Minibinder variants against a Bacilli thiol-disulfide oxidoreductase

The surface this binder covers, on a thiol-disulfide oxidoreductase from Bacilli, is made of a short stretch of helix and several neighboring loops. It mixes aromatic side chains with charged and small polar ones.

Target sequence: MKIGEQLPNWNTPTIWVNGETKLTDEIRDKLILIHFWSVSCYFCKKAMPELNQYRELYKDNLVIISVHFPRTERDLDIDLIKQTAETYSMTQSIYVDHDFQLAKTFSNEYVPSYYLFDRERKLRYYQAGGTNLKMLNTRINRVINNQQ

Starting minibinder, 68 residues: NPPRIRLRAKKGSAIATFPDGTEVEIPAALARQLQKGLDENGNFSGPLTEEVRDALHDLMALVRRARQ

Predicted starting complex, target first:
Amino acid sequence: MKIGEQLPNWNTPTIWVNGETKLTDEIRDKLILIHFWSVSCYFCKKAMPELNQYRELYKDNLVIISVHFPRTERDLDIDLIKQTAETYSMTQSIYVDHDFQLAKTFSNEYVPSYYLFDRERKLRYYQAGGTNLKMLNTRINRVINNQQ
Amino acid sequence: NPPRIRLRAKKGSAIATFPDGTEVEIPAALARQLQKGLDENGNFSGPLTEEVRDALHDLMALVRRARQ
């Protein structure tokens, strides 16, 4: 996926943890962060406290949708996803992408991955991996301030 | 099996180097755990805790992505 591309549509029937986020008019004035992660991902879990901080800091302007991307057979365990989400305080909606529909649409092959879409649903920032989310925070703040 | 790796210190972190020359920055705490289990040839034979196993999987995924 390239900078400036539109947020793709996705198939609706899937399993959600923490409830479904619908892409409706109620969130049209918010940025969207698509966050690919896995229960078996060390760097995903290491970054979770910082991601949670930004979710709360920007809650009026940002919606996070986490997408669970399985890497092993153990990762298919939905109860493990629910347990891990609770352990790491993930309160955002989690799209369970075990058939890789969303991953294929995004051409996503790595976790963690972060795709930041502006209020016009255009991709403004993409990050794969990293030891921290400081650049992601900078980009969220910049997009919010430029689109007020 | 865990990949062969070499570790070097960096301020506040470490750099893991793989046989193909790929370099990955990792947290210092993880580097210390890995170092305890690495032999002189860079093979990991230490205890595979869940954290270490997950971290080695992440590192293998990064190396695979870099080879594209």

All structures and binding effects here come from predicted complexes and assessments of their interfaces, not from measurements. Each candidate is made from, and compared with, the best design so far, called the reference. Replacements are always in the binder, and target residues are identified as such.

1. The first candidate combines A29E in helix 1 with L62M in helix 2, and it outperforms the starting design in silico. The start has no reliable placement on the target, whereas now E29 forms a salt bridge with target K46 and the flexible M62 lies against target F43 and Y110. Either the charge pair or the nonpolar contact could account for the gain. Both replacements carry forward.

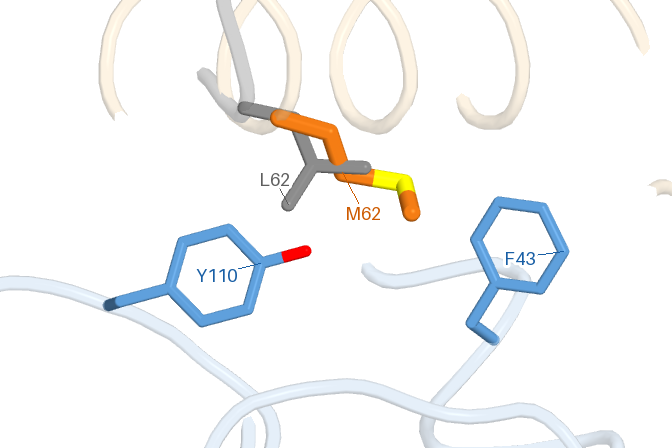
L62M beside target F43 and Y110, with the old side chain in gray, the new one in orange and target residues in blue. Each close-up shows one of several predicted models, with close polar atoms joined by dashes; some don't hold up in repeat predictions, and the text doesn't count them.

2. G46L in a loop and D58E in helix 2 are together predicted to weaken binding greatly. G46 has no consistent target contact, but D58 nestles against target C41, Y42 and F43, hydrogen-bonds to the backbone of the last two, and pairs with target R71. Glutamate keeps the charge but may reach too far for that arrangement, although the loop change could also explain why the binder no longer docks convincingly.

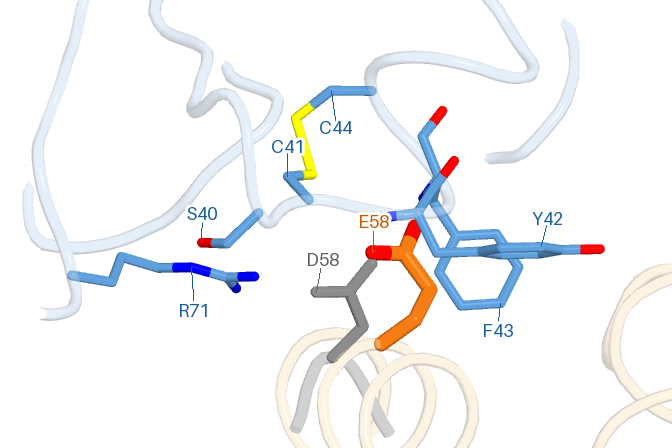
D58E laid onto the reference pose, near target C41, Y42, F43 and R71.

3. With I26A in strand 3 and L59V in helix 2, the candidate ranks lower. In the reference, L59 rests against target F43 and I26 just grazes the same ring. Shortening both plausibly loosens the nonpolar packing around it, and the model finds no dependable placement.

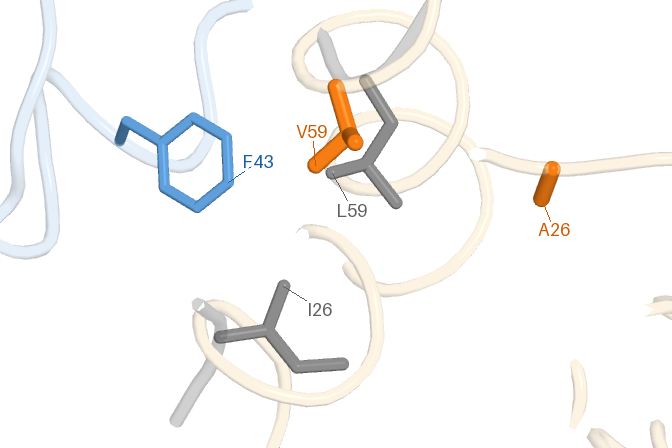
L59V and I26A beside target F43.

4. Pairing P27L in strand 3 with R53E in helix 2 is predicted to stabilize the complex substantially. L27 keeps proline's contact with target F43 and adds target T131. Position 53 makes no lasting contact before or after, though a negative charge may suit the lysines and arginines on this face of the target. Elsewhere, E29 gains a hydrogen bond to target Y42 and packing against target Y42 and K46, while L30, E51 and A55 lose touch with that tyrosine. Both replacements enter the reference, with their separate shares unknown.

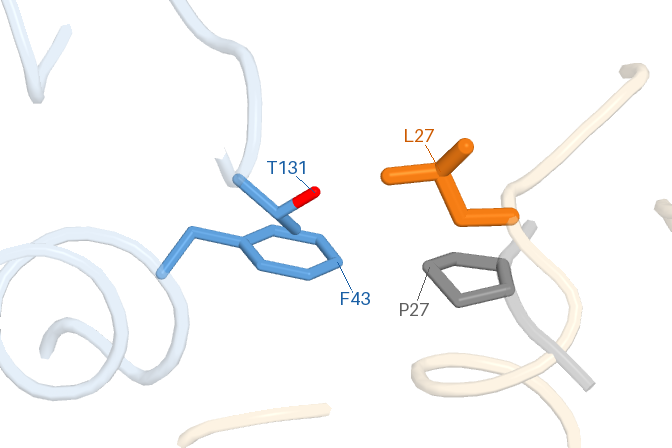
P27L near target F43 and T131, with the old binder laid onto the new pose.

5. L30I, alone in helix 1, makes the design far less likely to bind, by the model. L30 leans on target F43, and with isoleucine there is no trustworthy docking. The two side chains are the same size, so shape is the likely cause: isoleucine branches next to the backbone and may fit poorly between the helix and the ring.

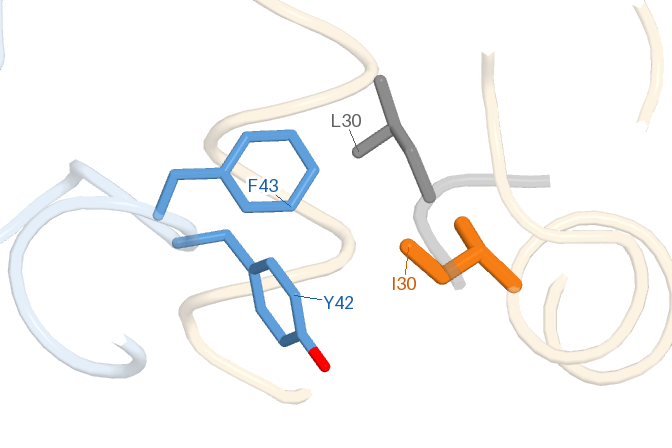
L30I laid onto the reference pose, beside target Y42 and F43.

6. The helix 2 pair D54S and A61L underperforms by a wide margin in silico. D54 sits against target S40 and Y42 and forms a salt bridge with target K45, while A61 touches target Y110. The candidate cannot be placed with confidence. Serine gives up the charge pair and leucine adds bulk beside the tyrosine, and either might be responsible.

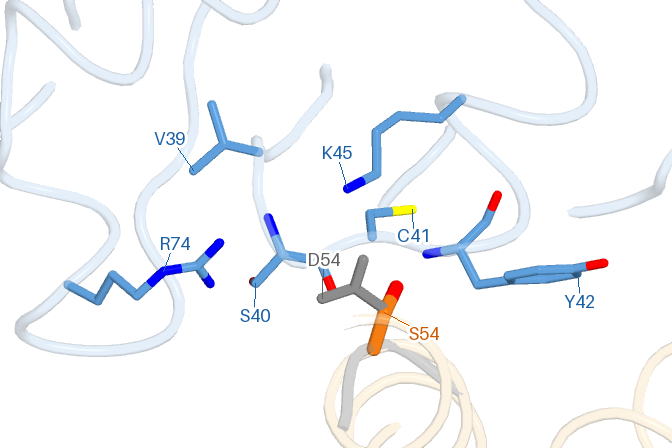
D54S laid onto the reference pose, near target S40, Y42, K45 and R74.

7. Q33A in helix 1 and A61Q in helix 2 are predicted to strengthen binding. A33 still touches target Y42, without glutamine's hydrogen bond. Q61 keeps the contact with target Y110 and adds hydrogen bonds to target R71 and the backbone of target V111, which suits an amide able to both donate and accept. L30 and E51 return to target Y42, D54 pairs with target R74, and M62 leaves target Y110. The new bonds are a plausible but unisolated cause, and both replacements are kept.

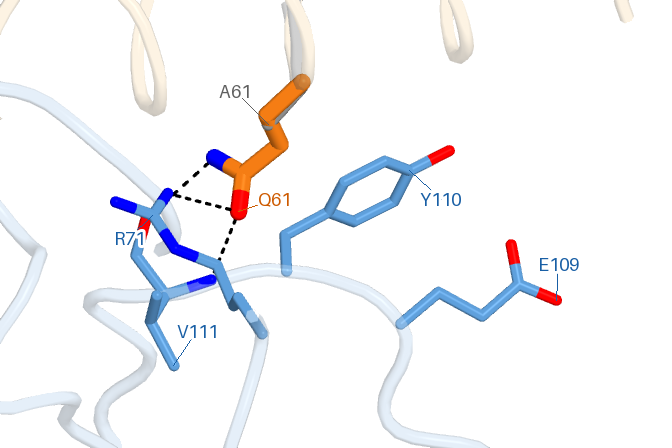
A61Q among target R71, E109, Y110 and V111.

8. Combining D54M and D58I in helix 2 is predicted to destabilize the complex severely. D54 pairs with target K45 and R74, and D58 links target R71 with the backbone of target Y42 and F43. Nonpolar side chains can replace none of these polar interactions, which probably explains why no clear binding mode remains.

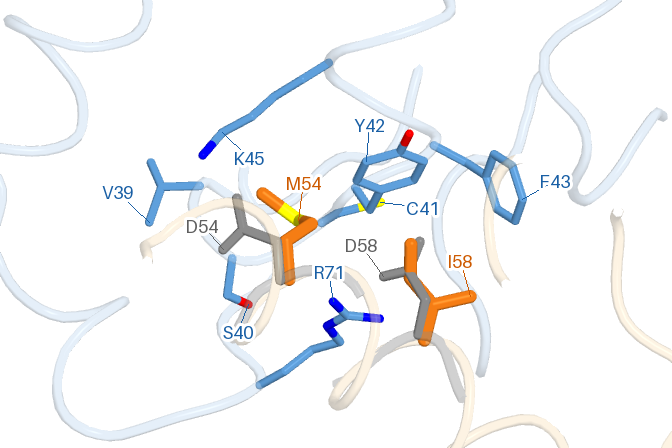
D58I and D54M laid onto the reference pose, near target Y42, F43, K45 and R71.

9. L27P restores the original proline in strand 3 and ranks higher, becoming the reference. L27 at this stage touches only target F43, while P27 reaches target T131 too; D54 loses its salt bridge with target R74. The rigid ring may seat the strand better. The result also hints that R53E drove the gain in candidate 4, though the surrounding sequence has since changed.

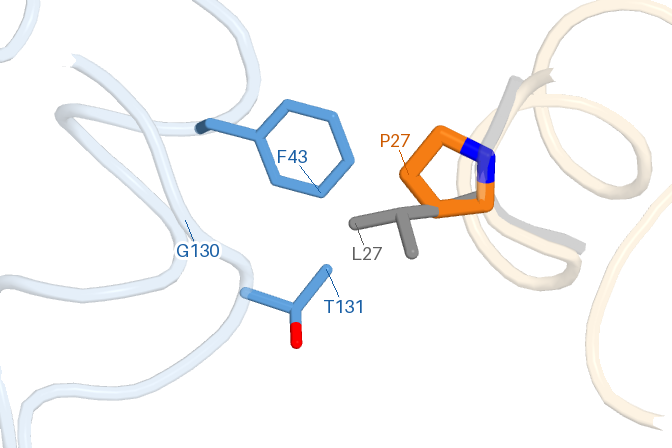
L27P beside target F43, G130 and T131.

10. Q61W in helix 2 ranks far lower. Tryptophan lies against target F69 and R71 and hydrogen-bonds to the backbone of target E109, but gives up glutamine's bonds to target R71 and V111 and its contact with target Y110. P27 also slips off target T131. The large ring seems a poor trade for a well-placed amide.

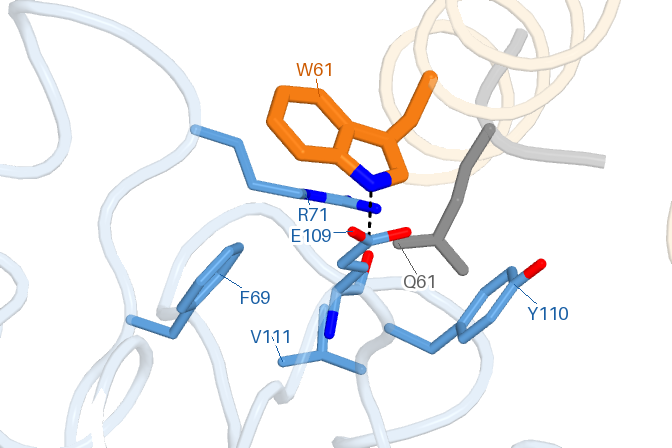
Q61W among target F69, R71, E109, Y110 and V111.

11. With L30M in helix 1 and D58A in helix 2, the design is much less likely to bind, by the model. L30 normally touches target Y42 and F43, and D58 bonds to their backbone and to target R71. Alanine cannot supply those bonds, a likely reason the docking becomes uncertain, though methionine may contribute.

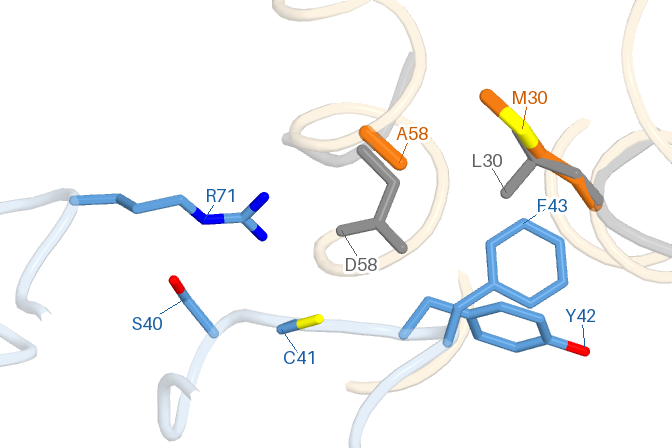
D58A and L30M laid onto the reference pose, near target Y42, F43 and R71.

12. E29Q in helix 1 leaves predicted binding about the same, so the reference keeps E29. The glutamate here lies against target F43 and T131, without its earlier salt bridge, while glutamine touches target Y42, F43 and K46. A negative charge appears dispensable at this position.

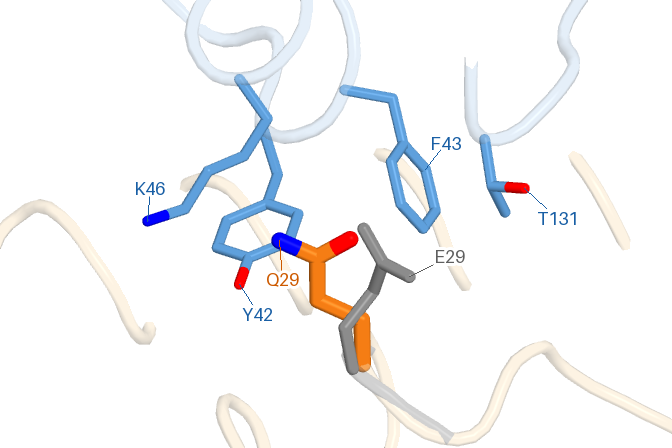
E29Q near target Y42, F43, K46 and T131.

13. D58Y and Q61V, both in helix 2, underperform heavily in silico. The binder shifts, with Y58 against target Y110 and G129 and V61 against target E109 and Y110. Both positions lose their bonds to target R71 and the target backbone. E29 gains hydrogen bonds to target T131, but P27 leaves target F43 and T131, and L30 leaves target Y42. The new contacts apparently cannot make up for the old ones.

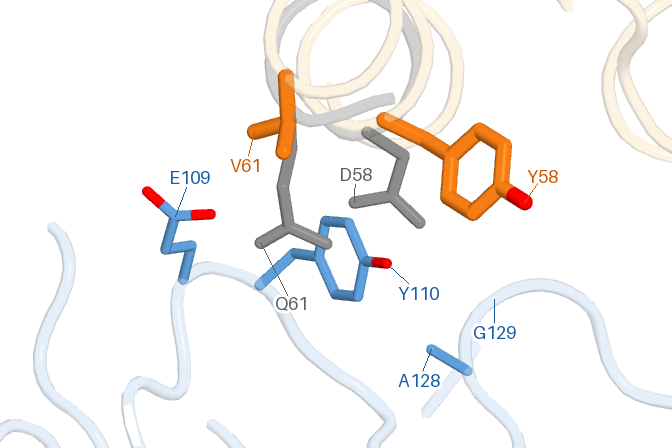
D58Y and Q61V near target E109, Y110 and G129, with the old binder laid onto the new pose.

14. L30F in helix 1 plus D54E in helix 2 is predicted to weaken binding sharply. F30 still meets target Y42 and F43, and E54 retains target S40, Y42 and the salt bridge with target K45. D58 gains contact with target F43 as E29 loses it, and P27 leaves target T131. These modest changes do not explain so large a drop.

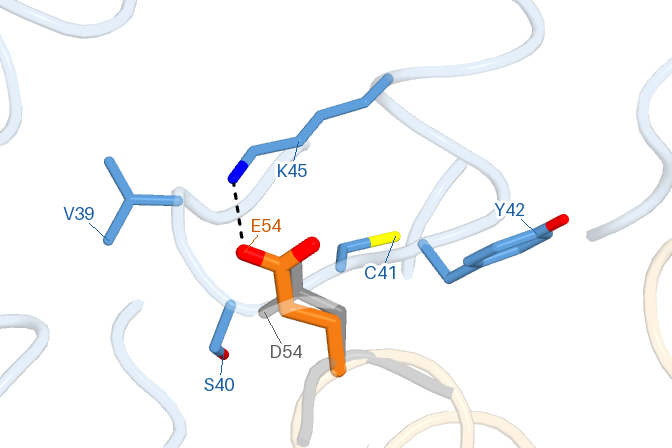
D54E beside target S40, Y42 and K45.

15. On its own, D58W in helix 2 is predicted to destabilize the complex greatly. Tryptophan rests on target F43 and G129, and the binder moves, pulling P27 off target F43 and L30 off target Y42 and F43. D54 takes over the bonds to target R71 and the backbone of target Y42, which suggests that this spot favors a carboxylate even at the cost of other contacts.

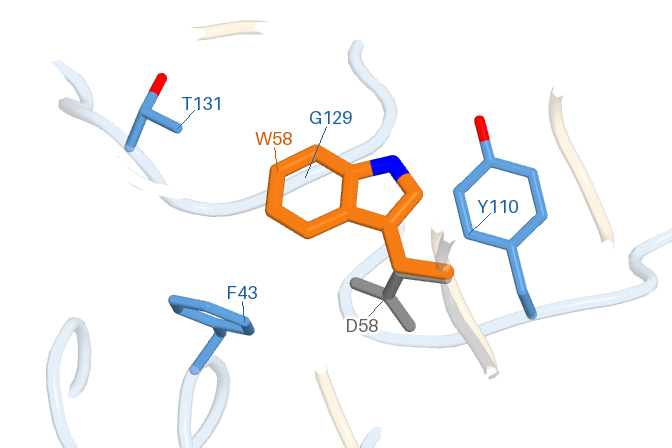
D58W near target F43, Y110 and G129, with the old binder laid onto the new pose.

16. Q68R, at the binder's C-terminus, ranks about level with the reference and is not adopted. A hydrogen bond to target Y110 gives way to a salt bridge with target E109. At a presumably mobile chain end, one polar contact may be worth much the same as another.

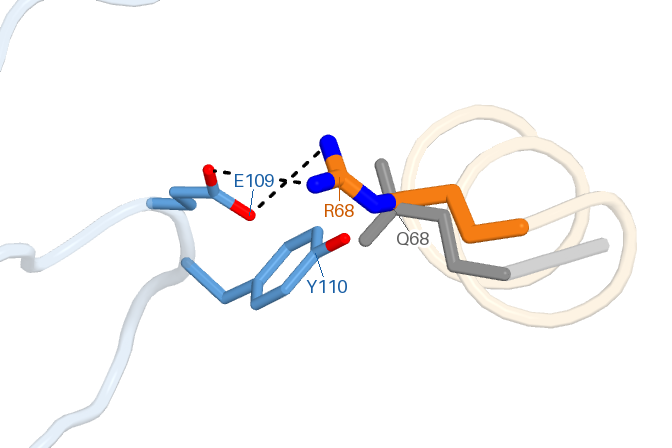
Q68R beside target E109 and Y110.

17. The candidate with E29H in helix 1 and H57S in helix 2 ranks far lower. In the reference, E29 touches target F43 and T131, and H57 touches target S40 and T72. A ring may fit poorly at 29, or serine may be too small at 57; with no reliable placement, the cause stays open.

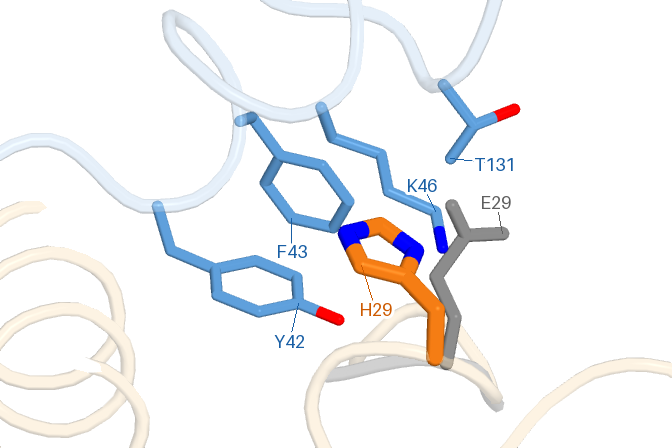
E29H laid onto the reference pose, near target Y42, F43, K46 and T131.

18. E29K in helix 1 makes binding far less likely, by the model. Glutamate's contacts with target F43 and T131 give way to an uncertain docking. Since neutral glutamine is tolerated, losing the negative charge is probably not the problem. Lysine may instead be repelled by nearby target K46, or be too long for the site.

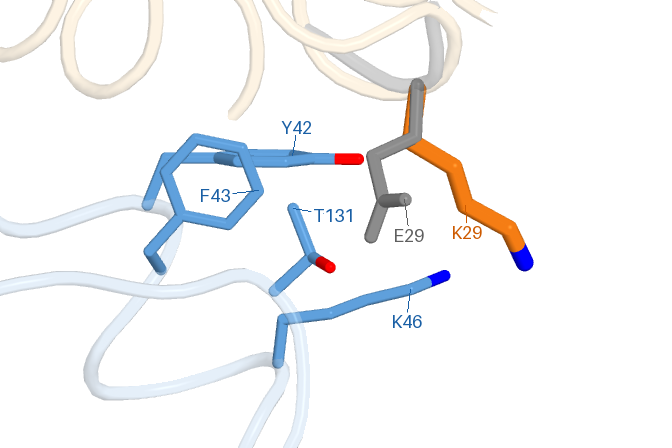
E29K laid onto the reference pose, near target Y42, F43, K46 and T131.

19. E50Y in helix 2 underperforms in silico. Tyrosine leans on target R74 in place of glutamate's salt bridge with target K45. D54 picks up a salt bridge with target R74, but this apparently does not repay the lost charge pair.

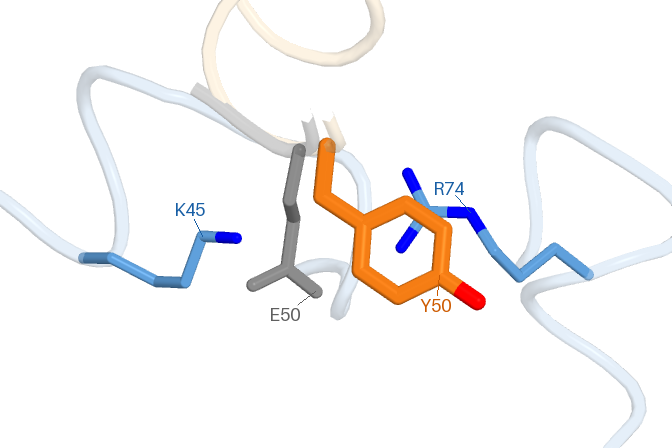
E50Y beside target K45 and R74.

The best design overall is candidate 9, which carries A29E, Q33A, R53E, A61Q and L62M. It ranks far higher than the start and has a confidently predicted interface.

Final sequence: NPPRIRLRAKKGSAIATFPDGTEVEIPAELARALQKGLDENGNFSGPLTEEVEDALHDLMQMVRRARQ

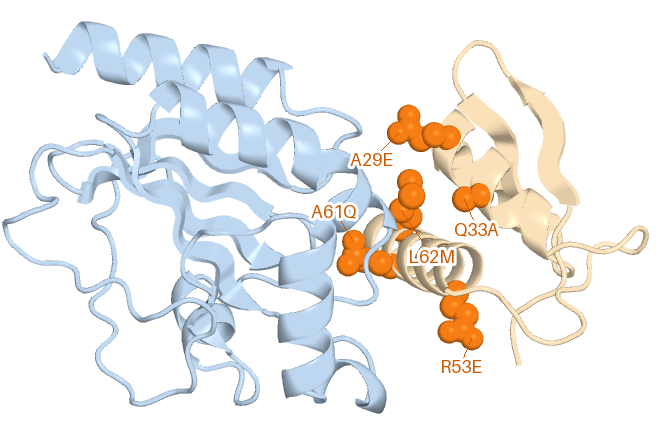
The final complex, with the target in pale blue, the binder in pale orange and side chains that differ from the start as orange spheres.

Against this target, the predictions favor a binder anchored by precise polar contacts along helix 2. Position 58 calls for aspartate, which joins target R71 to the backbone of target Y42 and F43. Every candidate that changes it ranks far lower, although only tryptophan is tested alone. Glutamine is favored at 61, reaching target R71 and the backbone of target V111, as are the acidic E50 and D54 opposite target K45. Glutamate at 53 may help without a direct contact.

Around target Y42 and F43, the predictions favor closely fitted nonpolar side chains, especially proline at 27 and leucine at 30, with alanine sufficient at 33. Position 29 accepts glutamate or glutamine, and 68 accepts glutamine or arginine. H57, against target S40 and T72, and R65, against target Y110, complete the modelled interface. The changes to avoid, by the model, are lysine at 29, isoleucine at 30, and aromatic or other nonpolar side chains in place of the polar contacts at 50, 54, 58 and 61.